# Edits to a minibinder against a gammaproteobacterial pseudouridine synthase

The target was a pseudouridine synthase from Gammaproteobacteria, possibly a single domain of it.

Target sequence: MSDDSRQVHRVADSLLNIEIELRRLELWQEDRPAPEAFQSTQPFCIDTMTFPQWLQFVFLERMAMMVEAGEPLPSISGIAPMVEEHFRGLPQSGRQLQAALEEMDRLLTGEGQ

Starting binder: HMSKKGKKKLIKTMFAGFQFQALILMEALEEADDKEKKKLKKDFMDQLEDFADEAREILGDEDDDESKELLEQIDEFVDEYKKLFNQ

Modelled complex:
């Protein structure tokens, strides 16, 4: 049993949890952003997308594609704070979504366990 | 007026944003014509280099290992894409 297989499985579970939280928060949308939105050169496509749209149409899609193709996963962390920014001043809590992204950040840093 | 700990967290988050943006940019480049490729590469590099300059300005004299490592990672990332895009 390989450690890579365990990490991929945990990442796949985390991606599902992120989708579940987006759906629970009613932030999952059916309509895809226009193709021009994906040509942003700014971090998180902040000029063309909301953070939930970025999670759904950029992050989740790209990560799922890497998992399905067996590609090496990126060593990137620090995404969870964007949840806090999105929910600033809103009555709805993003705490469970933030926790899901904190777990993803841990999985992607490559820290032992 | 933001604390140094808060500024470090912001820099880490923005760096993550640039790292993911680079992944989708590479995909967008495959479908762009030569003129749009040149524009996308230039716009990305201009913003990335501005970010790196700001990160160095904010964290450059910090003695802690985390700040030094973060700046080194950012510099390596900038250099990687500079070479890749012939900038």
């Amino acid at each position: 049993m390989s450690d890579d297989s365990r990490q991929v499985h945990r990442v796949a579970d985390s991606l599902l949890n992120i989708e579940i939280e987006l759906r629970r928060l009613e932030l999952w949308q059916e309509d895809r952003p226009a193709p021009e939105a994906f040509q942003s050169t700014q971090p998180f496509c902040i000029d063309t997308m909301t953070f939930p749209q970025w999670l759904q149409f950029v992050f989740l899609e790209r990560m799922a594609m890497m998992v399905e193709a067996g590609e090496p996963l990126p060593s990137i962390s620090g995404i969870a704070p964007m949840v806090e920014e999105h929910f600033r001043g809103l009555p709805q809590s993003g705490r469970q979504l933030q926790a899901a992204l904190e777990e993803m950040d841990r999985l992607l840093t490559g820290e032992g366990q | 007026h933001m604390s140094k700990k808060g500024k470090k967290k912001l820099i880490k988050t923005m760096f993550a944003g640039f790292q993911f943006q680079a992944l989708i940019l590479m995909e967008a480049l495959e479908e762009a014509d030569d003129k749009e490729k040149k524009k996308l590469k230039k716009d990305f590099m201009d913003q990335l280099e501005d970010f790196a300059d700001e990160a160095r300005e904010i964290l450059g004299d910090e003695d802690d290992d985390e700040s030094k490592e973060l700046l080194e990672q950012i510099d390596e990332f900038v250099d990687e894409y500079k070479k890749l895009f012939n900038q």

None of these binders was made or assayed; all structures and binding effects are predictions.

## A16R and F18M

A16R with F18M was predicted to bind far more weakly than the starting design. In the binder's first helix, Ala16 had rested against target Gly78, whereas arginine only grazed target Ile76 and Ser77. Met18 kept the phenylalanine's contact with target Pro43. Arginine may have been too long to sit against the loop, although the edits were not separated.

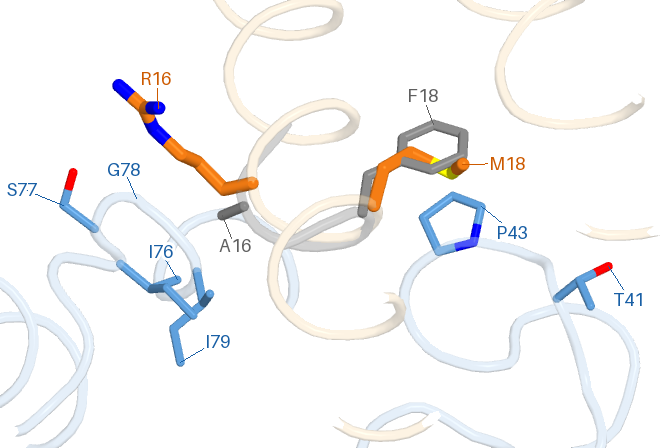
A16R and F18M near target Pro43, Ile76, Ser77 and Gly78, with old side chains gray, new ones orange and target residues blue. The close-ups each come from a single predicted structure, whose polar contacts are dashed; the text follows the consensus of the predictions, so the two can differ.

## A16T

With A16T alone, the modelled interaction got stronger. Threonine packed against target Ser77 and Ile79 and hydrogen-bonded to the Gly78 backbone, which alanine had merely touched. A short side chain with a hydroxyl apparently suited this exposed stretch of main chain. This design became the parent, the basis for further edits and comparisons.

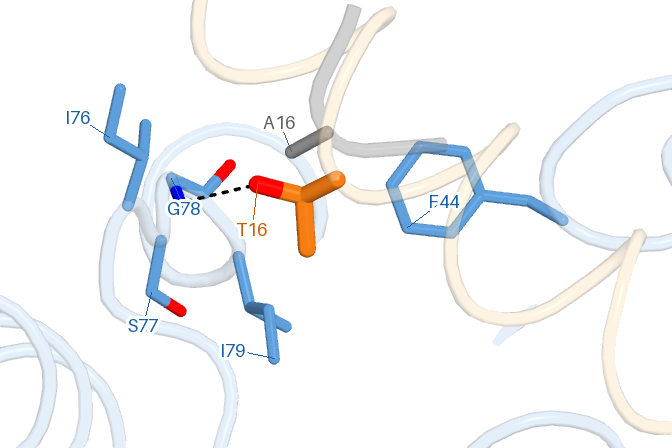
A16T beside target Ser77, Gly78 and Ile79.

## I24W

I24W underperformed the parent in silico. Binder Ile24 had lain against target Phe38, Val58 and Arg62; tryptophan lost Phe38, and binder Thr13 lost its hydrogen bond to the target Gly78 backbone. The bulky ring may have shifted the helix.

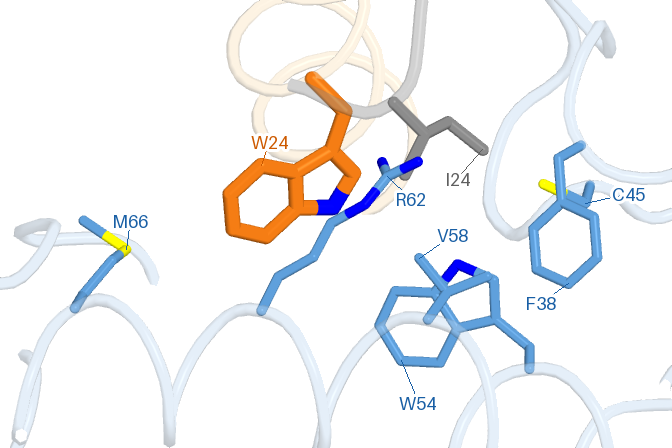
I24W among target Phe38, Val58 and Arg62.

## F15L and F20W

The pair F15L and F20W was computed to be favorable and was carried forward. Binder Trp20 occupied the same largely hydrophobic pocket as phenylalanine, formed by target Trp54, Phe59, Arg62, Met63, Met66 and Pro74. Leu15 retained little of Phe15's packing on target Ile76. The larger indole may have filled the pocket better, but neither edit was tried alone.

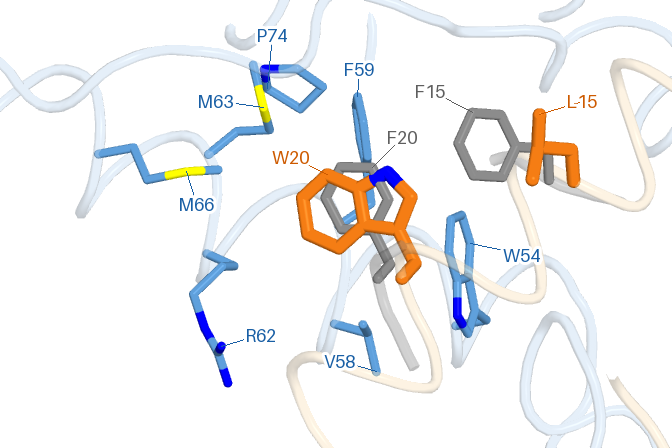
F20W and F15L, with target Trp54, Phe59, Arg62, Met63, Met66 and Pro74.

## F18R, E27T and D43P

Combining F18R, E27T and D43P gave a design far inferior by the score. Binder Arg18 still lay on target Pro43, but Thr27 could not replace Glu27's salt bridge to target Arg62. In the binder's second helix, proline gave up most of Asp43's contact with target Thr41. Both the missing charge and a proline-distorted helix were plausible causes.

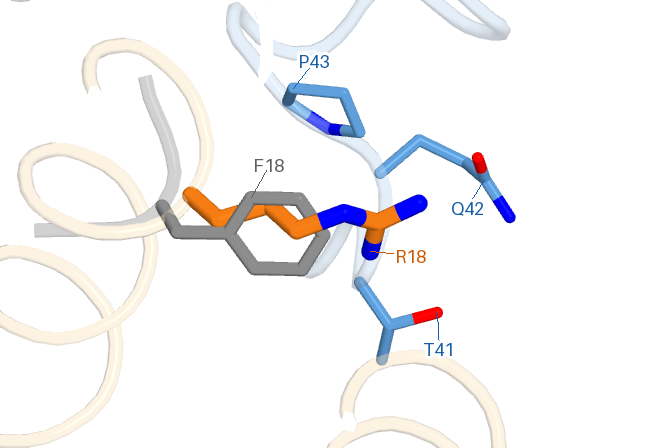
F18R near target Thr41, Gln42 and Pro43.

## Q21M, E27D and Q47L

The modelled interaction got weaker with Q21M, E27D and Q47L. Binder Gln21 had hydrogen-bonded to the backbone of target Ser40 and Cys45, and binder Gln47 to the backbone and side chain of target Thr41. Methionine and leucine offered only packing, while Asp27 preserved the salt bridge to target Arg62. Leaving the loop's polar groups without partners probably contributed.

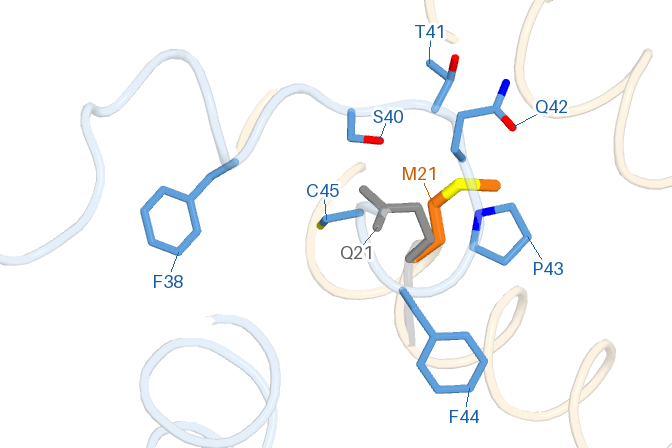
Q21M against target Ser40, Thr41, Gln42, Pro43 and Cys45.

## W20M

W20M was computed to be highly unfavorable. Methionine still reached target Trp54, Phe59 and Arg62 and added Ile76, but lost the tryptophan's contacts with Met63, Met66 and Pro74. Hydrophobicity alone seemed insufficient in a pocket that accommodated a broad, rigid ring.

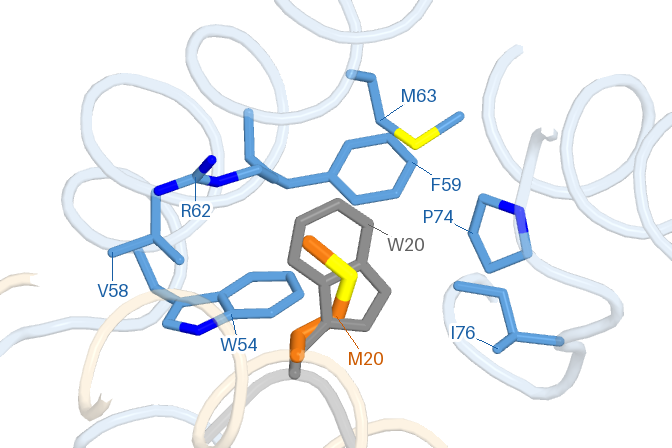
W20M among target Trp54, Phe59, Arg62, Met63, Pro74 and Ile76.

## K9R

K9R left predicted binding about unchanged, and the parent was kept. Arginine packed on target Pro81 as lysine had and added a salt bridge to target Glu84. An ion pair at the edge of an interface may gain little over contact with water.

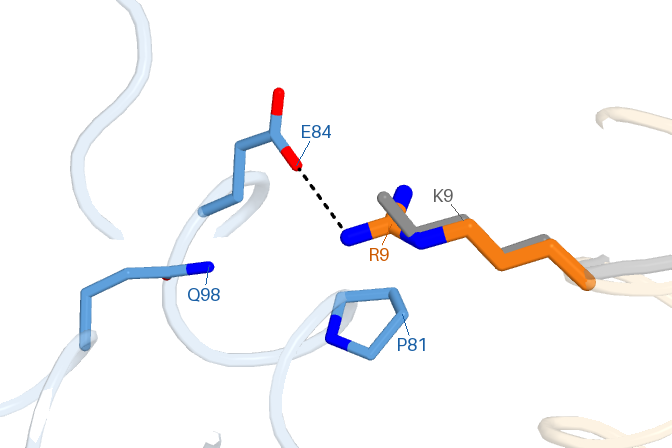
K9R near target Pro81 and Glu84.

## D43N

D43N was about level with the parent by the score and was not adopted. Both side chains packed on target Thr41, suggesting that this contact did not depend on charge.

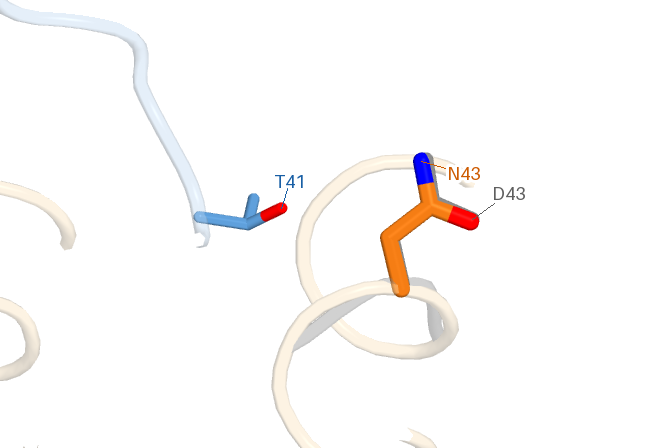
D43N beside target Thr41.

## Q19N, W20D and Q47L

Together, Q19N, W20D and Q47L underperformed by a wide margin in silico. The binder could not be placed reliably, so the new contacts were unknown. Binder Gln19 had only brushed target Ile76, but Gln47 had hydrogen-bonded to target Thr41 and Trp20 had filled the hydrophobic pocket. A small, charged aspartate in that pocket was the likeliest cause.

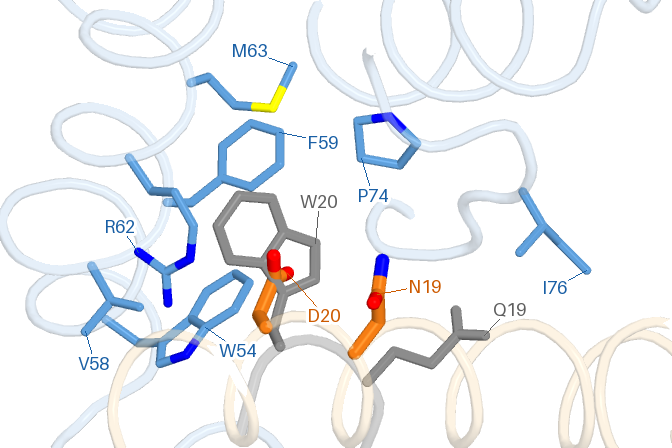
W20D and Q19N, with target Trp54, Phe59, Met63 and Ile76.

## Q19K, L23Y and E27D

The design carrying Q19K, L23Y and E27D was predicted to bind much more weakly. Binder positions 19 and 23 had made only marginal contact; now both packed on target Ile76, Tyr23 also reached target Pro74, and Asp27 still paired with target Arg62. However, binder Thr13 lost its packing and hydrogen bond at target Gly78, so the added bulk may have displaced the helix.

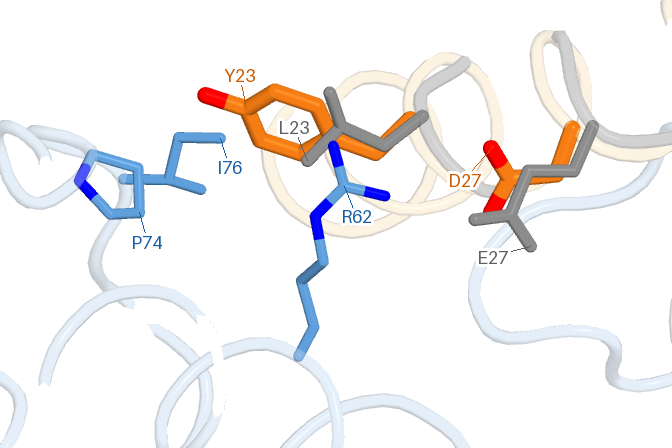
L23Y and E27D near target Arg62, Pro74 and Ile76.

## Q21R

Q21R proved inferior by the score. Arginine kept glutamine's packing and its hydrogen bond to the target Ser40 backbone, but bonded to the backbone of Gln39 instead of Cys45. Binder Ala28 also lost contact with target Gln39. Burying a charge against this loop may have been costly.

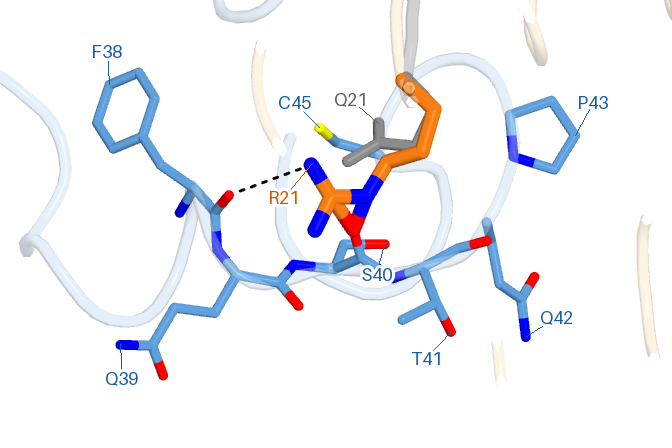
Q21R along target Gln39, Ser40, Thr41, Gln42 and Cys45.

## Q21Y

With Q21Y, the modelled interaction stayed about as strong, and the parent was retained. Tyrosine traded glutamine's hydrogen bonds for one to the target Thr41 backbone and packed on Thr41, Gln42 and Pro43. It too lost the Cys45 bond and the Ala28 contact, so those losses alone could not explain the arginine result.

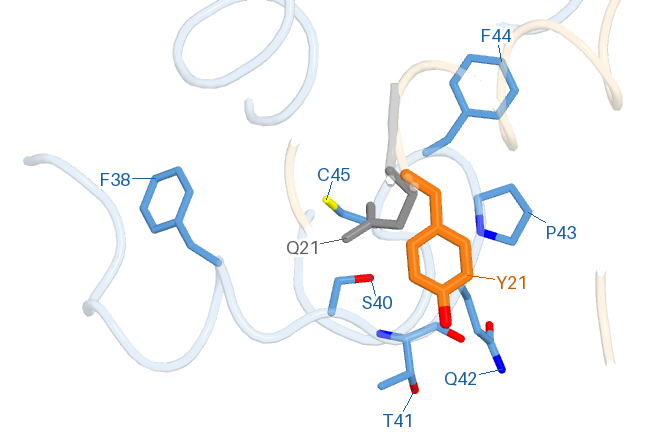
Q21Y along target Thr41, Gln42, Pro43 and Cys45.

## Q73R

Q73R was computed to be roughly neutral and was not kept. From the binder's third helix, arginine packed on target Ile76 like glutamine and added a hydrogen bond to Ser75, perhaps too exposed to matter.

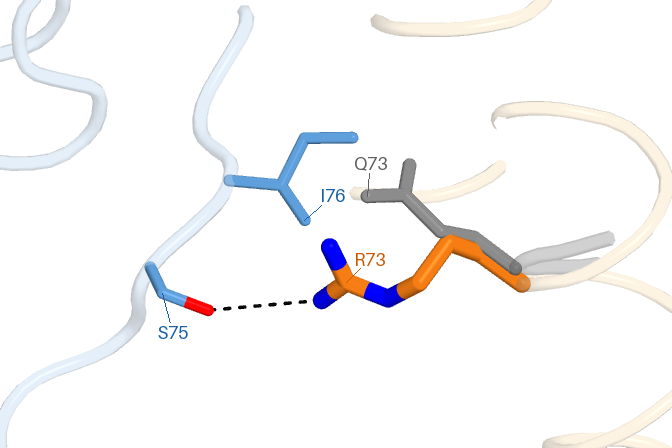
Q73R near target Ser75 and Ile76.

## L25I

L25I performed much like the parent in silico and was set aside. Leucine had skimmed target Ser40 and Thr41, whereas isoleucine packed on Thr41. Binder Ala28 lost its contact with target Gln39, possibly offsetting this.

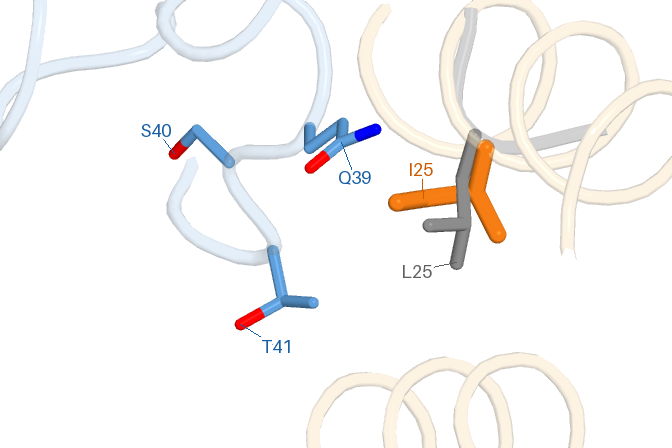
L25I beside target Gln39, Ser40 and Thr41.

## A32V, E36K and Q47N

The combination of A32V, E36K and Q47N was predicted to bind more tightly and became the parent. Binder positions 32 and 36 had lacked stable contacts; now Val32, in a loop, grazed target Gln39, and Lys36, in the second helix, hydrogen-bonded to it. Asn47 kept glutamine's hydrogen bonds to target Thr41 but not its packing on Gln42. Closer engagement of Gln39 may have helped, though no edit was isolated.

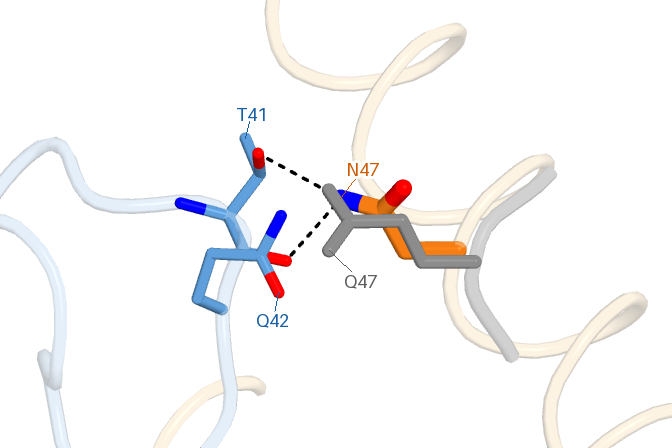
Q47N beside target Thr41 and Gln42.

## K9R, I24T and E27D

K9R, I24T and E27D together made little difference to the score and were not adopted. Binder Arg9 again added a salt bridge to target Glu84, and Asp27 kept the one to Arg62. Thr24 held target Phe38 but lost Val58. A new main-chain hydrogen bond between binder Gly17 and target Phe44 may have compensated.

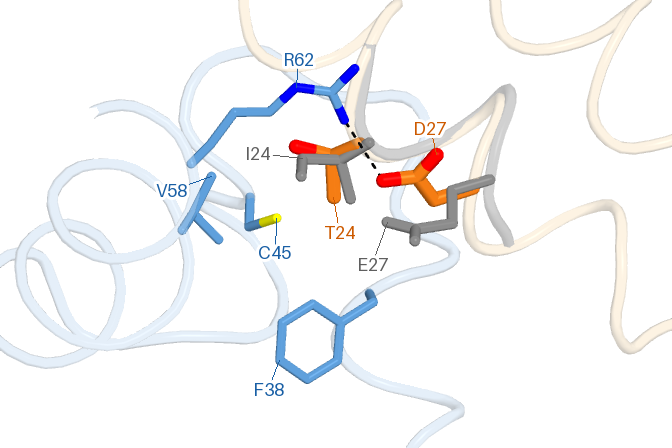
I24T and E27D near target Phe38, Val58 and Arg62.

## K12E, G17S and N47D

The modelled interaction got much weaker with K12E, G17S and N47D. Binder Glu12 packed on target Ile76 as lysine had, but brought a negative charge close to target Glu111. Asp47 lost asparagine's hydrogen bonds to target Thr41. Ser17 packed on target Pro43 and Phe44, which glycine had only brushed, and bonded to the Phe44 backbone. Repulsion, lost bonds or crowding could each have contributed.

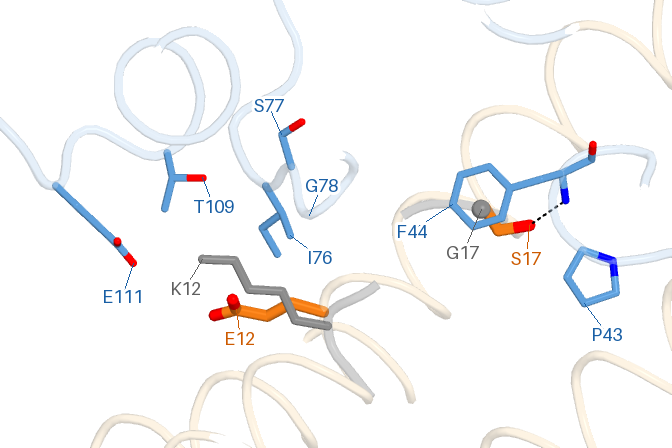
K12E and G17S near target Pro43, Phe44, Ile76 and Glu111.

## K9R, A28V and D43E

K9R with A28V and D43E was predicted to bind about as tightly as the parent, which was kept. Binder Arg9 paired with target Glu84, Val28 added target Phe38 to alanine's Gln39 contact, and Glu43 stayed on target Thr41. Binder Gln21 lost its bond to the target Cys45 backbone, perhaps cancelling these additions.

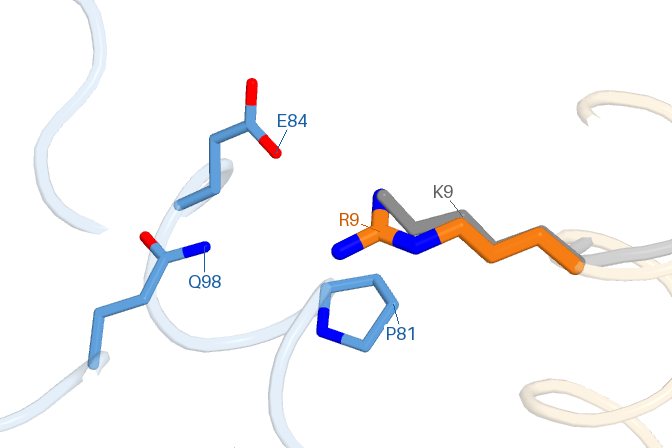
K9R beside target Pro81 and Glu84.

## Final design

The best design carried F15L, A16T, F20W, A32V, E36K and Q47N. It was far superior to the starting binder by the score, and its interface was predicted with confidence.

Final binder: HMSKKGKKKLIKTMLTGFQWQALILMEALEEVDDKKKKKLKKDFMDNLEDFADEAREILGDEDDDESKELLEQIDEFVDEYKKLFNQ

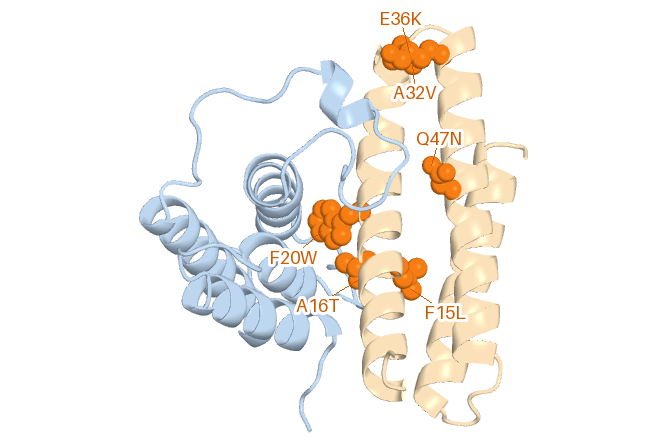
The final complex, with the target pale blue, the binder pale orange and side chains that differ from the start as orange spheres.

## What the predictions favored

The predictions favored a large aromatic residue at binder position 20, in the pocket around target Trp54, Phe59 and Met63. They also favored threonine at position 16, which joined binder Thr13 in bonding to the target Gly78 backbone. Along the target loop from Gln39 to Cys45, the preferred binder residues were neutral hydrogen-bonding ones, glutamine or tyrosine at 21 and an amide at 47, with Lys36 reaching target Gln39 in the best design. A moderately sized side chain at binder position 24 and an acid at 27, facing target Arg62, completed the interface. Extra peripheral bonds from positions 9 and 73 brought no clear predicted gain.

The binder edits to avoid were methionine at 20, arginine at 21 and tryptophan at 24. On the less certain evidence of combined edits, the predictions also disfavored arginine at 16, added bulk at 19 and 23, proline in the second helix, leucine at 47, and acids at 12, 20 or 47.